Engineer: The target is a DsrE/DsrF-like family protein from Bacillota: MTHYKVIFHVDEMDKWPLLITNTRNLLEALKDSKLEIEILANSIAVKNLISVESNEYKDTLLNLSKSVQFSACNNSLKALKIDPKDLYDFVKVVPSGVAELTIKQHQGFSYIKP

The starting nanobody, numbered sequentially along its chain, is: QVQLVESGGGVVQPGRSLRLSCAASGFIFSTHYMGWYRQAPGKQRELVASIRGLGGSTNYADSVKGRFTISRDNSKNTMYLQMNSLKPEDTAVYYCAKLMIYWGEPTVDYWGQGTQVTVSS

Co-folded model of the target and the binder:
């Protein structure tokens, strides 16, 4: 059984729809394989992970969190004055987004930036 | 700063009821996964019940199903554990916990200080 590992990188708010579509397509296309998917947000894109009831993506992100690990760059959160405690409960805060991207690629994760 | 403050513990006779409360602050309570854990003397801390903010699903340890009910009031940032038909084996320190999801699995992010529940005749 092939084990696929993918890290998606989003750094623009308007790229979230394409990222979500690509993630869903990948889950379907590789459904017969072991698949690890991380979505790493940095820069302004971390705003979509703030835990608010009115977020139009709330239900989509919640459903995806069953199959995908969401991660937020702490340096981006600091720059935007976002408290990590205000993120959804399925979001992992990583110290540095670029370090996370580097480490995961070293661990054999494919890098995809929509 | 996350704060979880438990209350409602005490000493009760078998068969009686207690209601625990956990007042939460320092995070967006309404969307966060919360749980009650307990630790009996000489044992490891175990999950008793959990309740998800998003979607509202609940989970219970087998030993408490049908007797304990977890609930939350998002307008008061408070989680509850209604404990009915208490037994001596329910004697433990009960902890409120704020959970997070990591690769689809709940883990404890923050612990409360705990409240003692003692069930003895």
């Amino acid at each position: 059984m092939t084990h696929y590992k993918v890290i998606f990188h989003v750094d623009e708010m308007d790229k979230w729809p394409l990222l979500i579509t690509n993630t869903r397509n990948l889950l379907e296309a590789l459904k017969d394989s072991k698949l690890e998917i991380e979505i790493l947000a940095n820069s302004i894109a971390v705003k979509n992970l703030i835990s608010v009831e009115s977020n139009e993506y709330k239900d989509t992100l919640l459903n995806l969190s069953k199959s995908v690990q969401f991660s937020a760059c702490n340096n981006s959160l600091k720059a935007l004055k976002i408290d990590p405690k205000d993120l959804y409960d399925f979001v992992k805060v990583v110290p540095s987004g670029v370090a996370e991207l580097t480490i995961k690629q070293h661990q054999g994760f494919s890098y995809i930036k929509p | 700063q996350v704060q979880l403050v438990e209350s409602g513990g005490g000493v009760v006779q078998p068969g009686r009821s207690l209601r625990l409360s956990c007042a939460a602050s320092g995070f967006i309570f309404s969307t966060h996964y919360m749980g009650w854990y307990r630790q009996a003397p000489g044992k490891q801390r175990e999950l008793v019940a959990s309740i998800r903010g998003l979607g509202g699903s609940t989970n219970y340890a087998d030993s408490v199903k049908g007797r304990f009910t977890i609930s939350r009031d998002n307008s008061k940032n408070t989680m509850y554990l209604q404990m009915n038909s208490l037994k001596p084996e329910d004697t433990a320190v009960y902890y409120c916990a704020k959970l997070m999801i990591y690769w689809g699995e709940p883990t404890v992010d923050y612990w409360g200080q705990g409240t003692q529940v003692t069930v003895s005749s």

Analyst: Every structure and binding outcome here is a prediction, and none is measured.

Engineer: Evaluate Y33N with L54Y. The binder's Y33, in CDR1, hydrogen-bonds through its backbone to target D89, and L54, in CDR2, rests against target K58, L62 and Y88.

Analyst: The variant probably underperforms the starting design, which remains the incumbent. No reliable pose emerges, and the two substitutions' effects can't be separated.

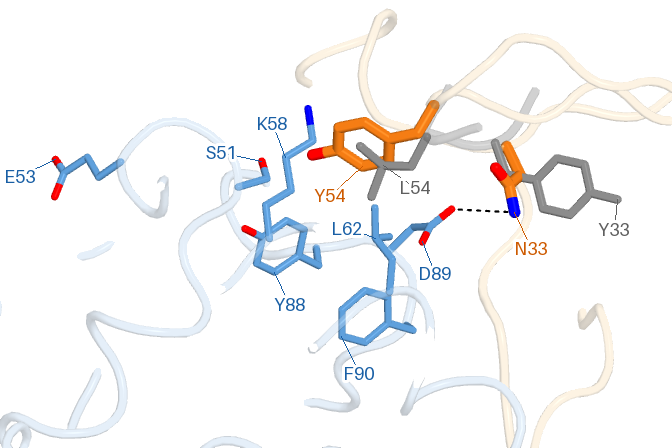
Y33N and L54Y near target K58, L62, Y88 and D89, with old side chains gray, new ones orange and target residues blue. Only one of the repeated predictions is pictured each time, with dashes for its possible hydrogen bonds; the text goes by what most predictions agree on, which may be fewer bonds.

Engineer: Would you keep or drop R52F? This CDR2 arginine forms a salt bridge with target D89.

Analyst: Drop it; predicted binding suffers. The nanobody can't be placed with confidence, plausibly because phenylalanine has no charge to pair with the aspartate.

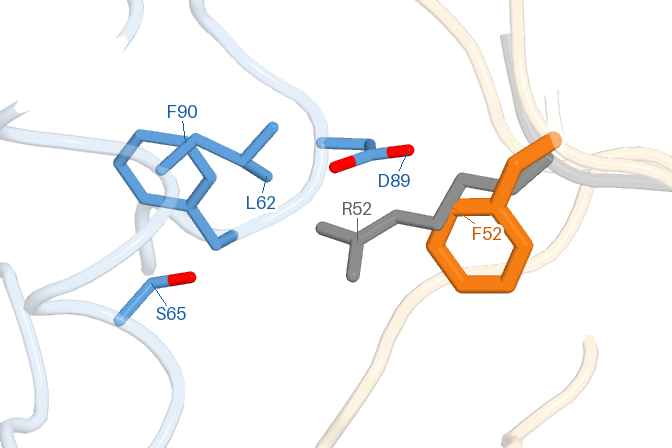
R52F laid onto the earlier pose, near target L62, D89 and F90.

Engineer: Is the binder worse after I28T? In CDR1, I28 touches target S51 and D86.

Analyst: No, it is expected to bind about the same, so the incumbent stays. T28 contacts target V52 and hydrogen-bonds to D86. Binder G26 gains a backbone bond to target K85, while binder H32 loses its bond to target L87 and binder L54 leaves target K58, so the changes may cancel.

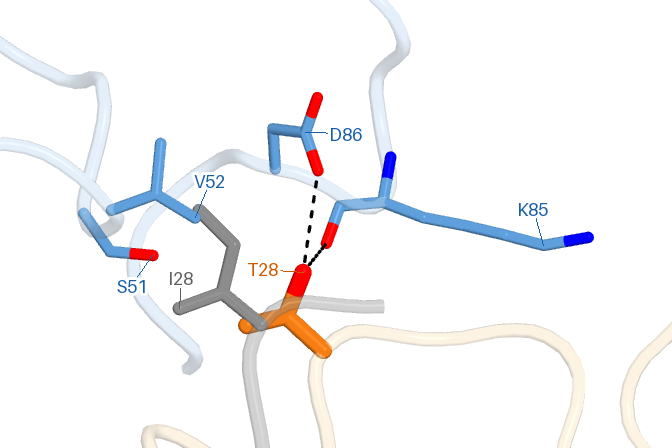
I28T beside target S51, V52, K85 and D86.

Engineer: How does L54Y with G104R compare? L54 lies against target K58, L62 and Y88, while G104 in CDR3 grazes target S65.

Analyst: It probably falls short of the incumbent, and its pose is uncertain. Both variants carrying Y54 lose ground, hinting that the ring fits poorly, though neither isolates it.

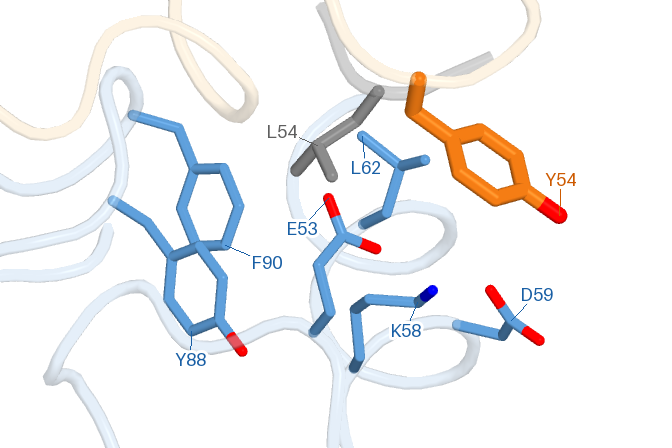
L54Y laid onto the earlier pose, near target K58, L62 and Y88.

Engineer: Would you keep T58I with I101V? Binder T58, in CDR2, has no stable target contact. I101, in CDR3, pairs backbones with target D89 and touches F90.

Analyst: Keep both; predicted binding improves, making this the incumbent. V101 retains both interactions and I58 still has no lasting contact, so the contacts don't explain the gain or say which substitution supplies it.

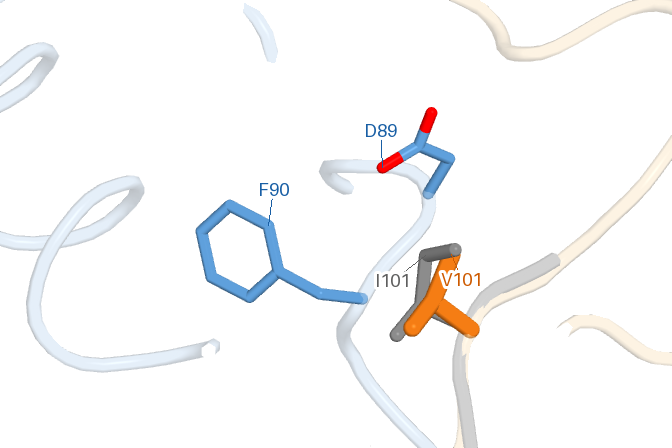
I101V beside target D89 and F90.

Engineer: Is binding worse with L99H and Y110D in CDR3? L99 only brushes target D89, as Y110 does target K85.

Analyst: Yes, it is predicted to be far worse, with no dependable pose. Such light contacts explain little; either residue might instead support the loop's shape.

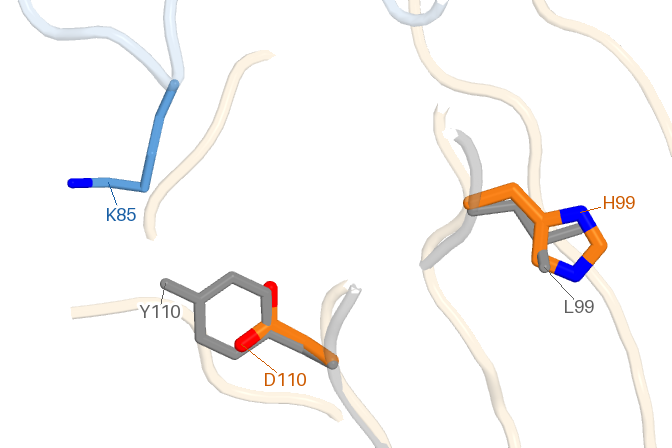
L99H and Y110D laid onto the earlier pose, with target K85.

Engineer: Evaluate L54I with M100N. L54 sits against target K58, L62 and Y88, and M100, in CDR3, against target D89.

Analyst: The variant probably underperforms the incumbent. I54 keeps the same partners, while N100 only skims D89. The shorter, polar asparagine may give up useful packing, but isoleucine's different branching could also cost something.

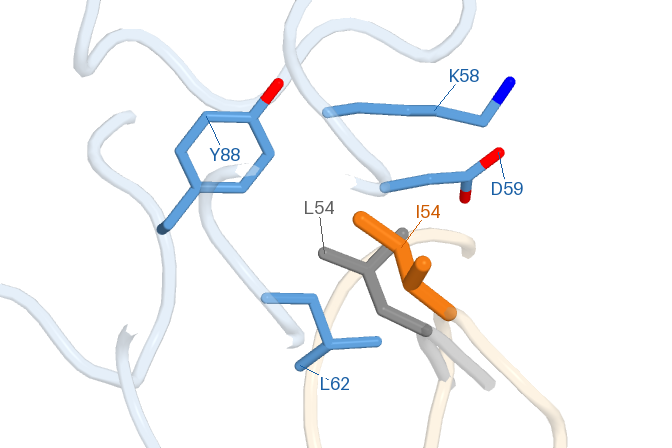
L54I beside target K58, D59, L62 and Y88.

Engineer: Would you keep or drop G26H in CDR1, where the glycine just reaches target K85?

Analyst: Drop it; predicted binding suffers badly. No convincing complex emerges, and the glycine's faint contact doesn't explain why.

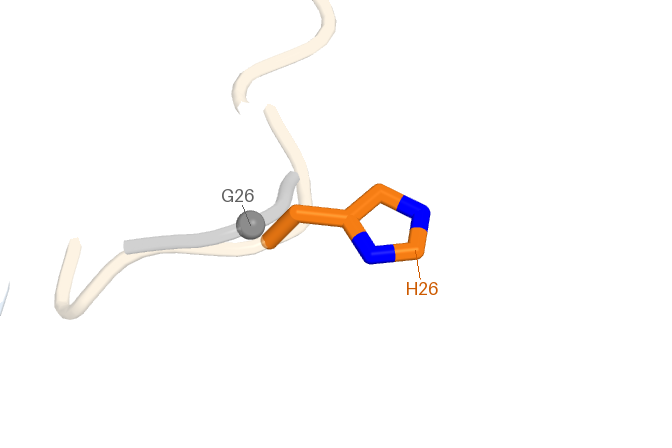
G26H laid onto the earlier pose, with no target residue close enough to draw.

Engineer: Is the binder worse after G55D? This CDR2 glycine lightly touches target L62.

Analyst: No, it is predicted to bind better and becomes the incumbent. D55 still only grazes L62, but other contacts rearrange. Binder H32 leaves target D89 and bonds to the backbone of target K85. Binder Y33 trades its backbone bond to D89 for packing, and binder L54 exchanges target K58 for F90. The benefit may therefore be indirect, through how the loops settle.

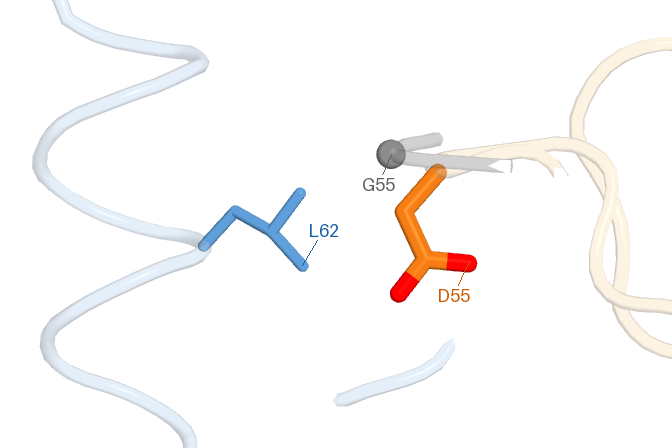
G55D beside target L62.

Engineer: How does W103Y compare? This CDR3 tryptophan covers target E36, I37, E38 and Q69, and its backbone hydrogen-bonds to Q69.

Analyst: It probably trails the incumbent. Y103 holds both Q69 interactions but loses E36, I37 and E38, although binder H32, Y33 and L54 recover their earlier contacts with target D89 and K58. Tyrosine's single ring seems too small to span the strand residues that the indole reaches.

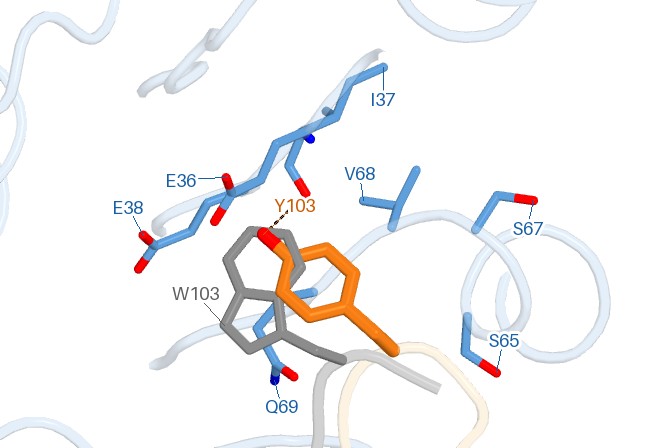
W103Y near target E36, I37, E38 and Q69.

Engineer: Would you keep L54H combined with W103Y? L54 now meets target L62, Y88, D89 and F90, and W103 has the same strand contacts.

Analyst: Drop the pair; modelled binding falls sharply, and the nanobody has no clear placement. The loss exceeds that of W103Y alone, suggesting that polar histidine is a poor replacement for leucine on this largely hydrophobic patch.

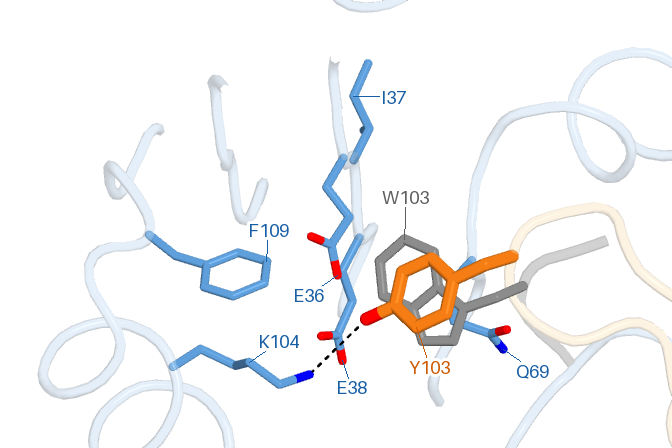
W103Y with target E36, I37, E38, Q69, K104 and F109.

Engineer: Is binding worse after H32D? In CDR1, H32 hydrogen-bonds to the target backbone at K85 and L87.

Analyst: No, it is predicted to be about the same, and the incumbent stays. D32 makes no persistent contact, binder L54 regains target K58, and binder M100 loses target K92. The histidine's bonds appear dispensable.

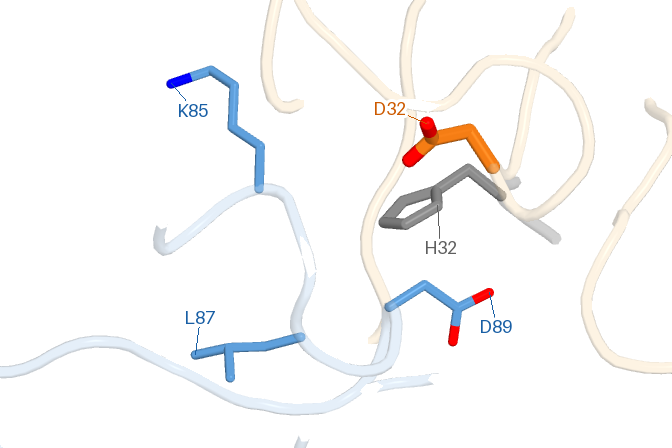
H32D near target K85, L87 and D89.

Engineer: Evaluate M100H. In the incumbent, this methionine leans on target K92.

Analyst: It probably underperforms. H100 loses that contact and merely brushes target D89. A flexible, nonpolar chain may pack better here than a polar group, which also fits the variant carrying M100N.

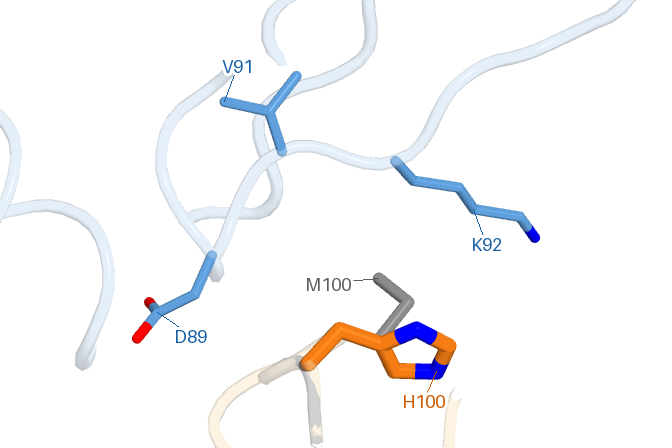
M100H near target D89, V91 and K92.

Engineer: Would you keep or drop G26Y with I28T? G26 grazes target K85, and I28 rests on target D86.

Analyst: Keep them; computed binding improves, giving a new incumbent. Y26 scarcely reaches K85 and T28 has no stable partner, so the contacts leave the gain unexplained. I28T alone is neutral in the starting design, which points toward the tyrosine, but the background differs. Evidently the trouble with G26H isn't simply that this position needs glycine.

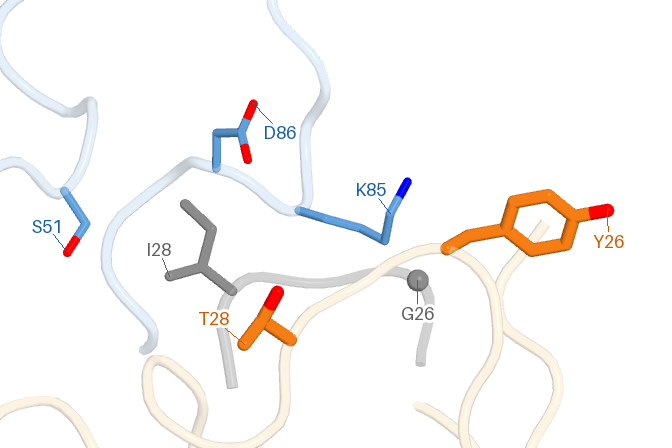
G26Y and I28T near target S51, K85 and D86.

Engineer: Is the binder worse with Y26R and R52H? Y26 lightly touches target K85, and R52 has its salt bridge to target D89.

Analyst: Yes, predicted binding is much weaker, with no trustworthy pose. Histidine is shorter than arginine and mostly neutral, so it likely forfeits the bridge, and R26 might repel K85. Either could contribute.

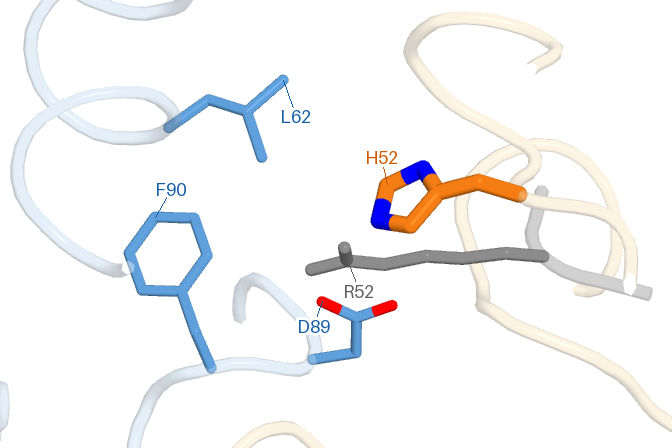
R52H near target L62, D89 and F90.

Engineer: How does L99H with W103Y compare? L99 now has no lasting target contact, while W103 spans target E36, I37, E38 and Q69.

Analyst: It probably falls far below the incumbent, and the pose shifts. Y103 lies against target S67, V68 and Q69 without its backbone bond, while binder Y33 regains its backbone bond to target D89. H99 finds no stable partner. Both variants carrying it fare very poorly, so leucine may support CDR3 from within, though L99H never appears alone.

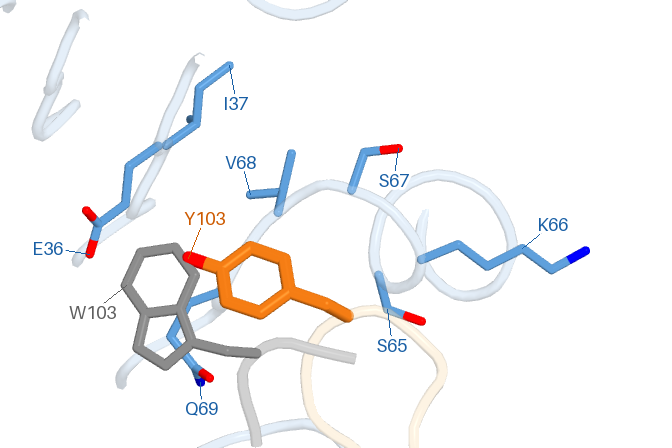
W103Y near target E36, I37, S67, V68 and Q69.

Engineer: Would you keep H32L? The histidine currently bonds to the backbone of target K85.

Analyst: Either way; predicted binding hardly moves, so the incumbent keeps H32. L32 has no consistent contact, while binder Y26 settles against target K85 and binder T28 against target V52. As with H32D, small gains elsewhere may offset the lost bond.

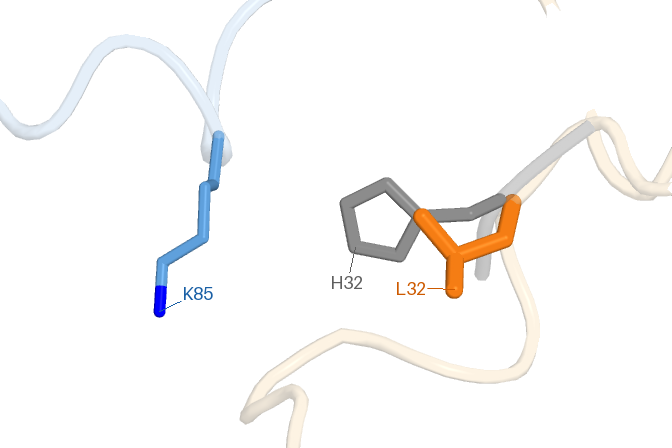
H32L beside target K85.

Engineer: Is binding worse after R52A with L54I? R52 pairs with target D89, and L54 contacts target K58, L62, Y88, D89 and F90.

Analyst: Yes, it is expected to be far worse, and the pose is unresolved. Alanine can't form the salt bridge, and every variant lacking R52 loses ground. Both variants with I54 do too, so it may share the blame.

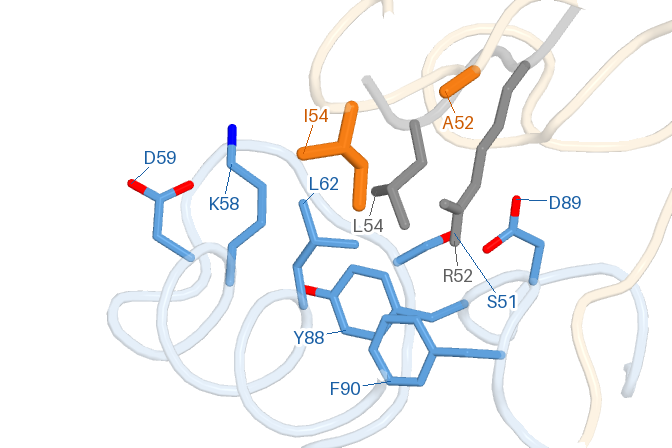
R52A and L54I near target K58, L62, Y88, D89 and F90.

Engineer: Which design is best overall?

Analyst: The one carrying G26Y, I28T, G55D, T58I and I101V. It is predicted to bind far better than the start, with moderate confidence in its interface: QVQLVESGGGVVQPGRSLRLSCAASYFTFSTHYMGWYRQAPGKQRELVASIRGLDGSINYADSVKGRFTISRDNSKNTMYLQMNSLKPEDTAVYYCAKLMVYWGEPTVDYWGQGTQVTVSS

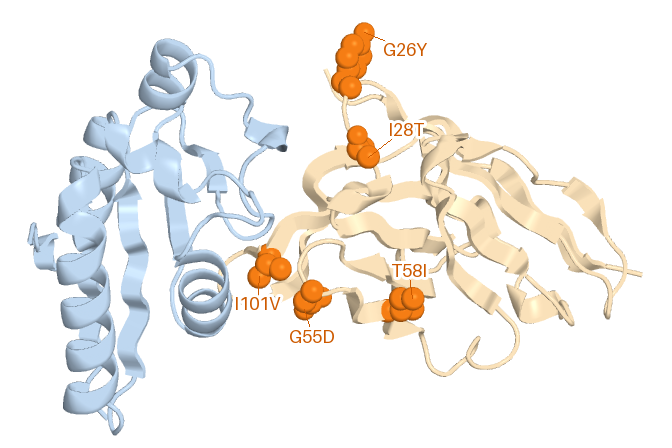
The whole final complex, target pale blue and binder pale orange, with side chains that differ from the start as orange spheres.

Engineer: What does this target want from a binder?

Analyst: The predictions favor a grip on the target loop around D89: arginine at binder position 52 for the salt bridge, leucine at 54 against target L62, Y88 and F90, and a compact aliphatic residue at 101 pairing backbones with D89, which binder Y33 also touches. On the target strands, they favor tryptophan at 103 across E36, I37, E38 and Q69, with binder M100 and Y102 against target K92.

At the edges, the favored design has Y26, T28, D55 and I58, though only D55 shows a benefit alone, and position 32 tolerates aspartate or leucine. The predictions argue against removing the charge at 52, shrinking the ring at 103, or placing histidine at 26 or 100. From paired substitutions only, they also discourage replacing L54 or L99.